The target was the TonB family C-terminal domain from Enterobacterales.

Target sequence: MSGHQGWQSEVHQRIAKTKRYPRAALRYRSTGVSHIKVVLDSRGQVIAASLLNSSGTKILDKEALATISRAAPFPTPPETLLVDGRVEFIAPIVFDTTSI

Starting nanobody, numbered sequentially like the target: QVQLQESGGGLVQAGGSLRLSCAVSGSTVGIYYMDWYRQAPGKQRELVASLRGSGSTNYADSVKGRFTITRDNAKNTVYLQMNSLKPEDTAVYYCHARRLLTLGGAEPSDYWGQGTQVTVSS

In silico complex, binder last:
């Protein structure tokens, strides 16, 4: 198994553990997926995070960005993913009511 | 389908300049690692310049200070500005794109353009 598949799973789990469903979004039963472009340094710290595709709801998009910030530091990226000491990836942050 | 189309190559005298373009169709340039490679006859393809979504750039030592990679998101195009050209820069130049990793998605794919010839005469 390539190193980035194992690291990808760890990052996914970190995001899942850190994600919160905002109470206002639950009240209005808002759902969706925010796609966040994330840049990490070689130690897993967040260098940049930006909204690539909106979930359709500003509250969920704000939580998605906040989730990335709270989850830092992420697991150390494998060397094979680093370019100039950084890795860039797209994180889909899913908000649906069936997982609550 | 994602396609990369290079243009701007040609014949130029040593010391001259050229600007190569790589137009991306079928996708958005900003979700790719974008690179320029070159291959001279009888040699292996070599990395010339890299551009990341963060704005970070990297250059082969042989072109540092002379070549600049840039991106225009509105035109969905990546450029290679080549100044102070030398006969040693003669090669076919290729645009290369590798899609950023998407967590839980398919493995990233690589895309190559067909190349554009640059010939530098003395």
């Amino acid at each position: 198994m390539s190193g980035h598949q194992g690291w990808q799973s760890e990052v996914h789990q970190r995001i899942a553990k850190t994600k919160r469903y905002p109470r206002a979004a639950l009240r209005y039963r808002s759902t969706g997926v925010s796609h966040i472009k994330v840049v990490l340094d070689s130690r897993g710290q967040v260098i940049a995070a930006s909204l690539l595709n909106s979930s359709g709801t500003k509250i969920l998009d704000k939580e998605a960005l906040a989730t990335i910030s709270r989850a830092a530091p992420f697991p150390t990226p494998p060397e094979t993913l680093l370019v100039d000491g950084r890795v860039e990836f797209i994180a889909p942050i899913v908000f649906d009511t069936t997982s609550i | 389908q994602v396609q990369l189309q290079e243009s701007g190559g040609g014949l130029v005298q040593a010391g001259g300049s050229l600007r190569l373009s790589c137009a991306v169709s079928g996708s958005t340039v900003g979700i790719y690692y974008m690179d320029w490679y070159r291959q001279a006859p009888g040699k292996q393809r070599e990395l010339v310049a890299s551009l990341r979504g963060s704005g970070s750039t990297n250059y082969a030592d042989s072109v540092k200070g002379r070549f600049t990679i840039t991106r225009d998101n509105a035109k969905n195009t990546v450029y290679l500005q080549m100044n102070s050209l030398k006969p040693e820069d003669t090669a076919v130049y290729y645009c290369h794109a590798r899609r950023l990793l998407t967590l839980g998605g398919a493995e990233p794919s690589d895309y190559w353009g067909q190349g554009t010839q640059v010939t530098v005469s003395s």

Every structure and outcome here was computed, and none of the claims about binding has been tested at the bench.

## Position 30

We begin in the nanobody's CDR1, where G30->D raised predicted affinity. The glycine had made a backbone hydrogen bond to target K37, and the aspartate kept it, so the contacts alone did not explain the gain. A negative charge near that lysine may have helped. This variant became the parent sequence.

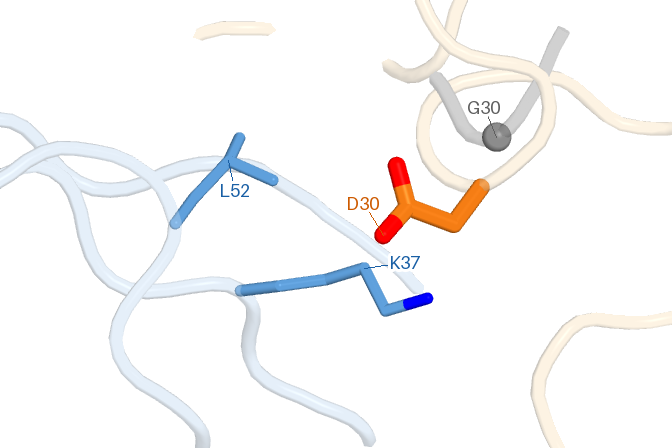
G30->D beside target K37 and L52, with the old side chain in gray, the new one in orange and target residues in blue. Dashes in these pictures mark polar contacts in a single prediction; only those that persist from model to model count as bonds in the text.

## Positions 53 and 103

With G53->L in CDR2 and L103->W in CDR3, predicted affinity fell sharply. No reliable binding arrangement emerged. In the parent, G53 had hydrogen-bonded through its backbone to target E88, while L103 lay against Q8, V11, F89 and A91 and paired its backbone with I90. Either larger side chain could have crowded the interface, and the variant was dropped.

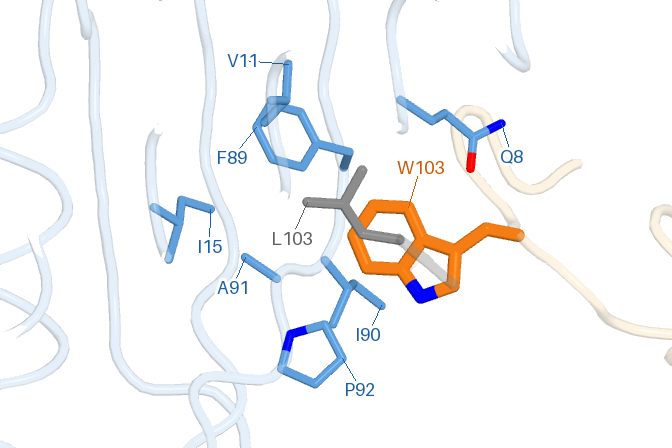
L103->W laid onto the parent's pose, near target Q8, V11, F89 and A91.

## Positions 54 and 56

Two CDR2 substitutions, S54->I and S56->R, brought a large rise in predicted affinity. Position 54 traded a backbone hydrogen bond to target E88 for glancing contact with I47, A48 and R86. Position 56, which had only brushed D84, now rested against target R86 despite their like charges. Binder I31 lost touch with target L52. Longer side chains may have covered more of the target, though neither could take sole credit. Both entered the parent sequence.

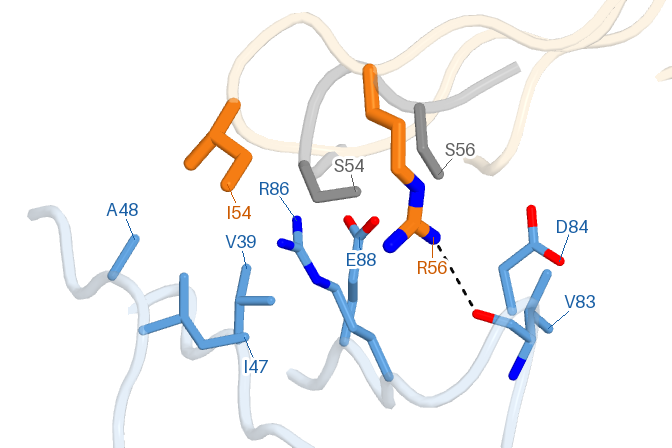
S54->I and S56->R near target I47, A48, D84, R86 and E88.

## Positions 53 and 102

Predicted affinity dropped steeply when G53->V was combined with T102->Y in CDR3. The valine met target V39, R86 and E88 but lacked glycine's backbone hydrogen bond. The tyrosine kept threonine's contacts with I90 and P92 and added packing and a hydrogen bond at H35. Elsewhere, binder G104 gained a backbone hydrogen bond to target Q8, and binder N58 lost its bond to D84. Notice that added contacts did not guarantee improvement. The parent stayed.

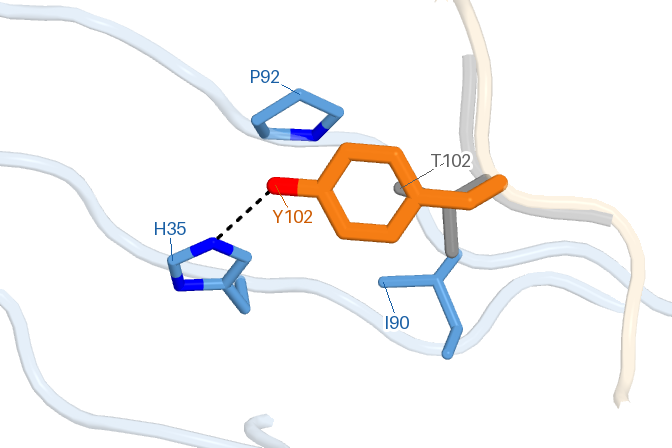
T102->Y beside target H35, I90 and P92.

## Position 30

D30->N lowered predicted affinity by a wide margin. The asparagine lost the backbone hydrogen bond to target K37 and leaned on I90 instead. Binder Y32 moved against K37, I31 left I90, and both Y33 and G53 lost their hydrogen bonds to target E88. Since aspartate and asparagine have similar shapes, the charge may have helped to position this loop. Aspartate was retained.

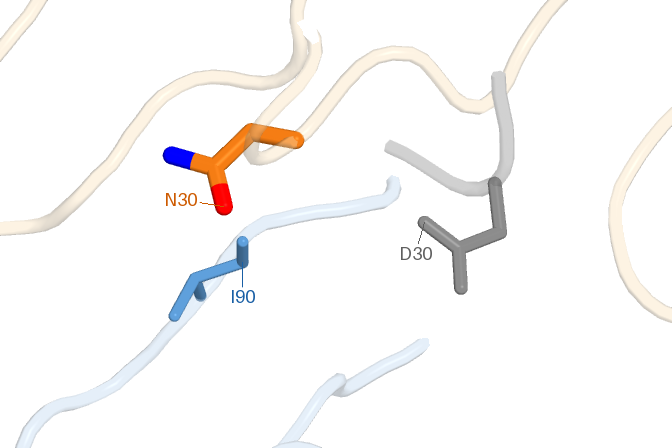
D30->N near target I90, with the old binder laid onto the new pose.

## Position 103

For L103->R, the fall in predicted affinity was large. The variant had no dependable bound structure. Leucine had filled a mostly nonpolar patch between the target's helix, at Q8 and V11, and its strand, at F89 and A91. A long, charged side chain was probably costly to bury there, and leucine stayed.

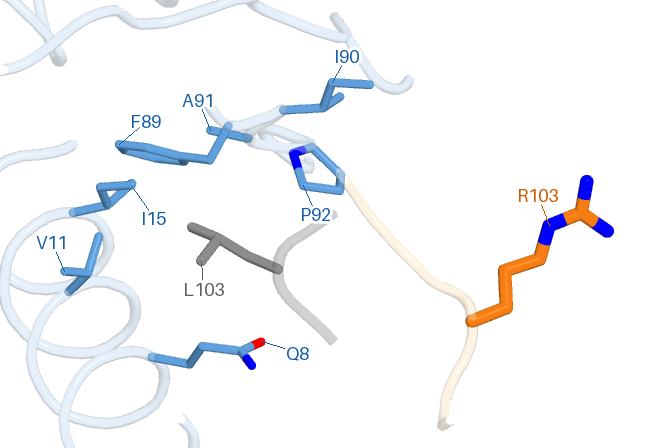
L103->R laid onto the parent's pose, among target Q8, V11, F89 and A91.

## Position 107

Further along CDR3, E107->L left predicted affinity essentially unchanged. The glutamate had only grazed target Q5, and the leucine found no lasting partner, although binder I31 regained target L52. Position 107 seemed peripheral, and the parent sequence was kept.

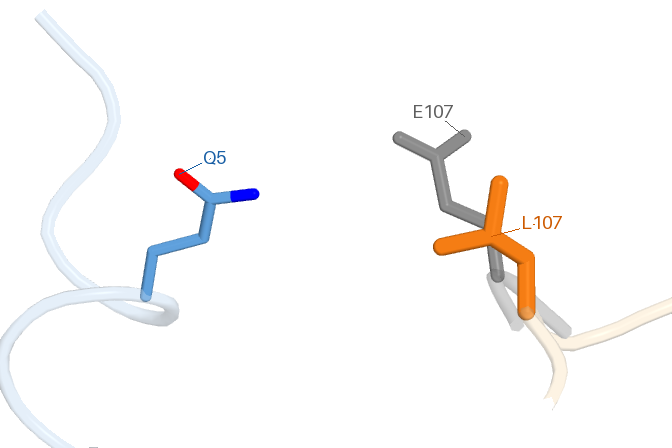
E107->L near target Q5.

## Positions 98 and 103

Predicted affinity held level with R98->I and L103->I, both in CDR3. Position 98 gave up a faint contact with target V83. Isoleucine at 103 kept Q8, V11, F89 and the backbone pairing with I90, exchanging A91 for H12. The patch apparently accepted another nonpolar residue of leucine's size, but neither substitution was carried forward.

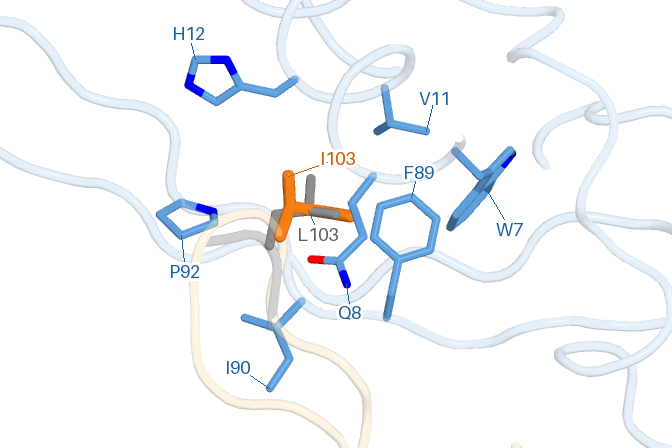
L103->I among target Q8, V11, H12, F89 and I90.

## Position 100

L100->E, also in CDR3, sent predicted affinity far down. The complex could no longer be modelled with confidence. Leucine had lain across target K37, E88 and I90, and charged residues like the first two still offer hydrocarbon stems to pack against. Losing that nonpolar cover was the likely problem, so the parent stood.

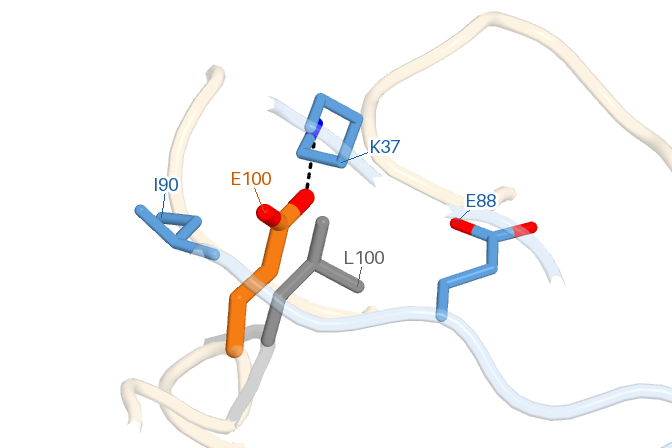
L100->E beside target K37, E88 and I90.

## Position 56

R56->I made no appreciable difference to predicted affinity. Isoleucine rested on target R86 as arginine had, without the opposing positive charges. This suggested that packing mattered more here than charge. Arginine remained in the parent sequence.

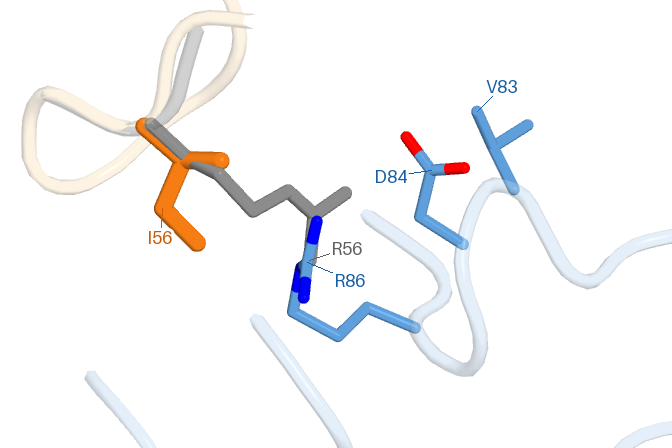
R56->I near target V83, D84 and R86.

## Position 58

In CDR2, N58->F produced a fall in predicted affinity. Asparagine had hydrogen-bonded to D84 in a target loop, whereas phenylalanine merely lay against it. A ring was presumably a poor replacement for a polar partner to that carboxylate, and asparagine was kept.

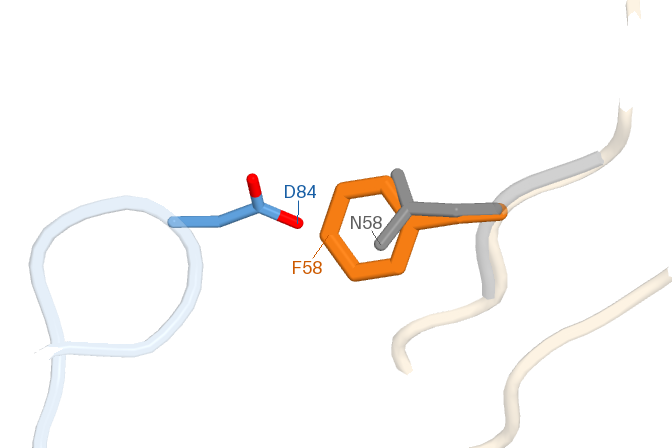
N58->F beside target D84.

## Positions 33 and 103

Predicted affinity declined with Y33->F in CDR1 and L103->I. Phenylalanine still touched target E88 but lacked the hydroxyl that had bonded to its backbone. Isoleucine again exchanged A91 for H12. Because L103->I had been tolerated in another pairing, suspicion fell on the missing hydroxyl, though Y33->F was never tried alone. The parent was unchanged.

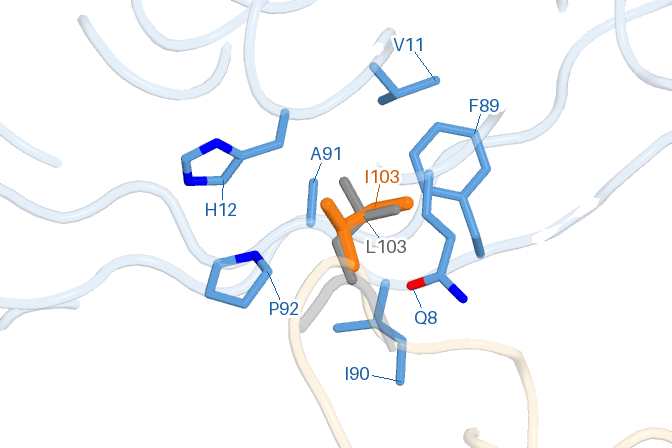
L103->I near target Q8, V11, H12, F89 and A91.

## Position 53

G53->K cut predicted affinity severely. The backbone hydrogen bond to target E88 gave way to contact with K37, placing two positive charges together. Binder R56 came away from target R86, while binder I54 settled on it and I31 regained L52. Repulsion plausibly disturbed CDR2, and the variant was set aside.

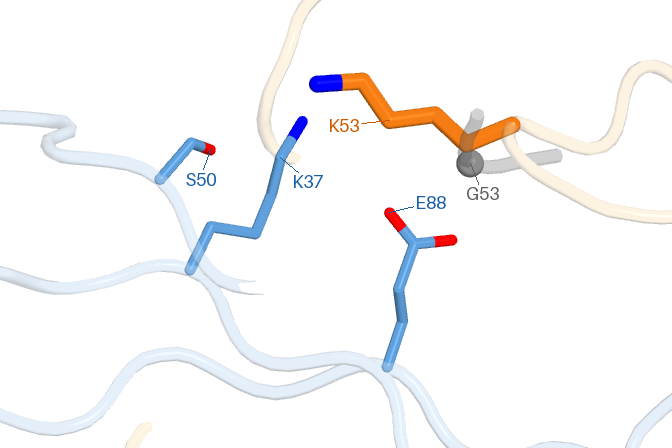
G53->K near target K37, S50 and E88.

## Position 53

With G53->D, predicted affinity rose. Aspartate also gave up the backbone hydrogen bond, but it touched target V39 and formed a salt bridge with R86, and binder I31 returned to L52. The salt bridge apparently outweighed having the negative target E88 nearby. This became the parent sequence.

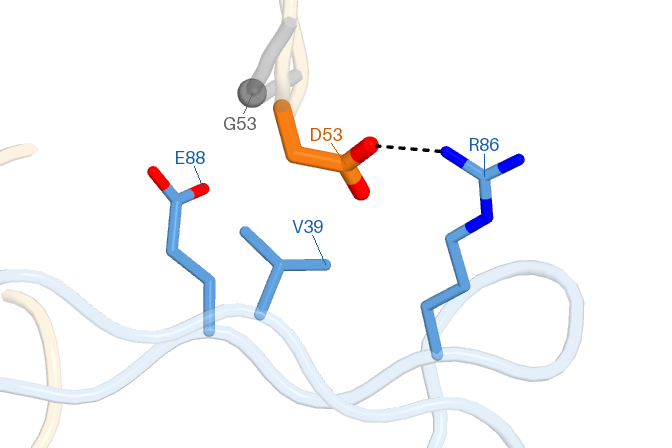
G53->D among target V39, R86 and E88.

## Positions 53 and 107

The pair D53->I and E107->Y caused a steep fall in predicted affinity. Isoleucine lay on target V39 and E88 with no salt bridge to R86. Binder I54 lost target A48, and binder L101 lost L81. Position 107 made no sustained contact before or after, so the lost salt bridge was the likelier cause, though it was not isolated. The parent stayed.

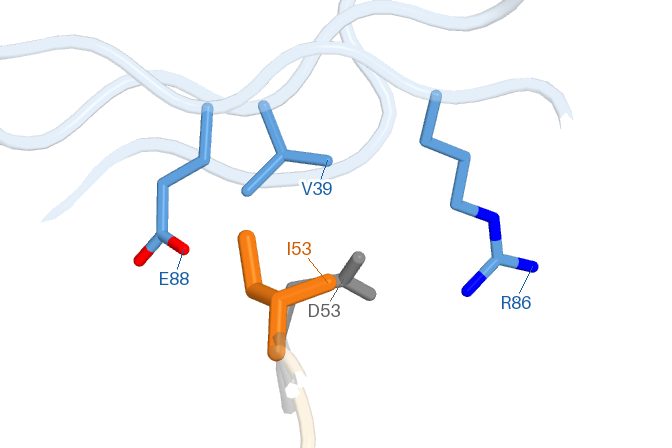
D53->I among target V39, R86 and E88.

## Positions 31 and 53

Predicted affinity fell heavily after I31->L in CDR1 and D53->T. Leucine held target L52 but let go of I90, and threonine touched V39 and E88 without the salt bridge to R86. Binder I54 gained contact with target I47, and R56 a hydrogen bond to the backbone of D84, evidently without compensating. Either substitution could have been responsible, and neither was kept.

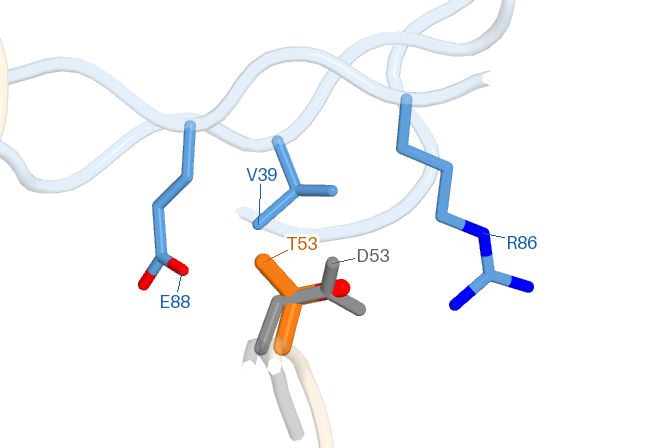
D53->T among target V39, R86 and E88.

## Position 100

L100->N led to a large drop in predicted affinity. As with glutamate, no trustworthy complex replaced the one in which leucine covered target K37, E88 and I90. Asparagine is neutral, so the common problem was probably polarity and lost packing rather than charge alone. Leucine stayed.

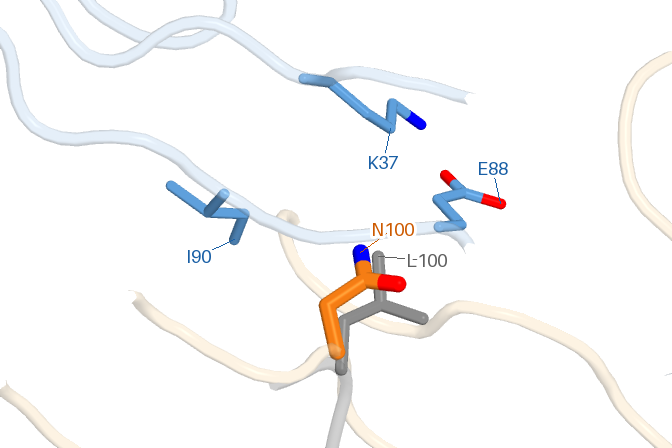
L100->N beside target K37, E88 and I90.

## The design and its target

The best design carried G30->D, G53->D, S54->I and S56->R. Its predicted affinity was far above that of the starting nanobody, and its interface was modelled with confidence.

Final sequence: QVQLQESGGGLVQAGGSLRLSCAVSGSTVDIYYMDWYRQAPGKQRELVASLRDIGRTNYADSVKGRFTITRDNAKNTVYLQMNSLKPEDTAVYYCHARRLLTLGGAEPSDYWGQGTQVTVSS

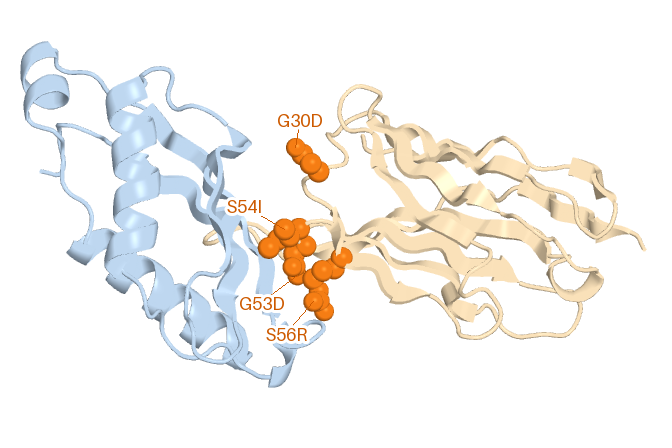
The whole final complex, with the target in pale blue, the binder in pale orange and the side chains that differ from the start as orange spheres.

So what did this target want? The predictions favored a largely nonpolar CDR3 running along its strand, with binder L101 and L103 pairing their backbones with target I90, and T102 resting on I90 and P92. They favored leucine at 100 over polar residues, and leucine or isoleucine at 103, facing target V11 and F89, over arginine. Tryptophan at 103 was doubtful, having been tried only alongside another substitution.

Around that core, they favored aspartate at binder 30, near target K37, and at binder 53, opposite R86. CDR2 did well with I54 on target A48, a side chain at 56 able to pack on R86, and a hydrogen-bonding N58 facing D84, with which R56 also formed a salt bridge in the final model. On weaker evidence, CDR1 was best left with I31 against target L52 and I90, and Y33 against E88.

The things to avoid, by these predictions, were asparagine at binder 30, lysine at 53 or the loss of its salt bridge, phenylalanine at 58, and polar or charged replacements for the leucines at 100 and 103.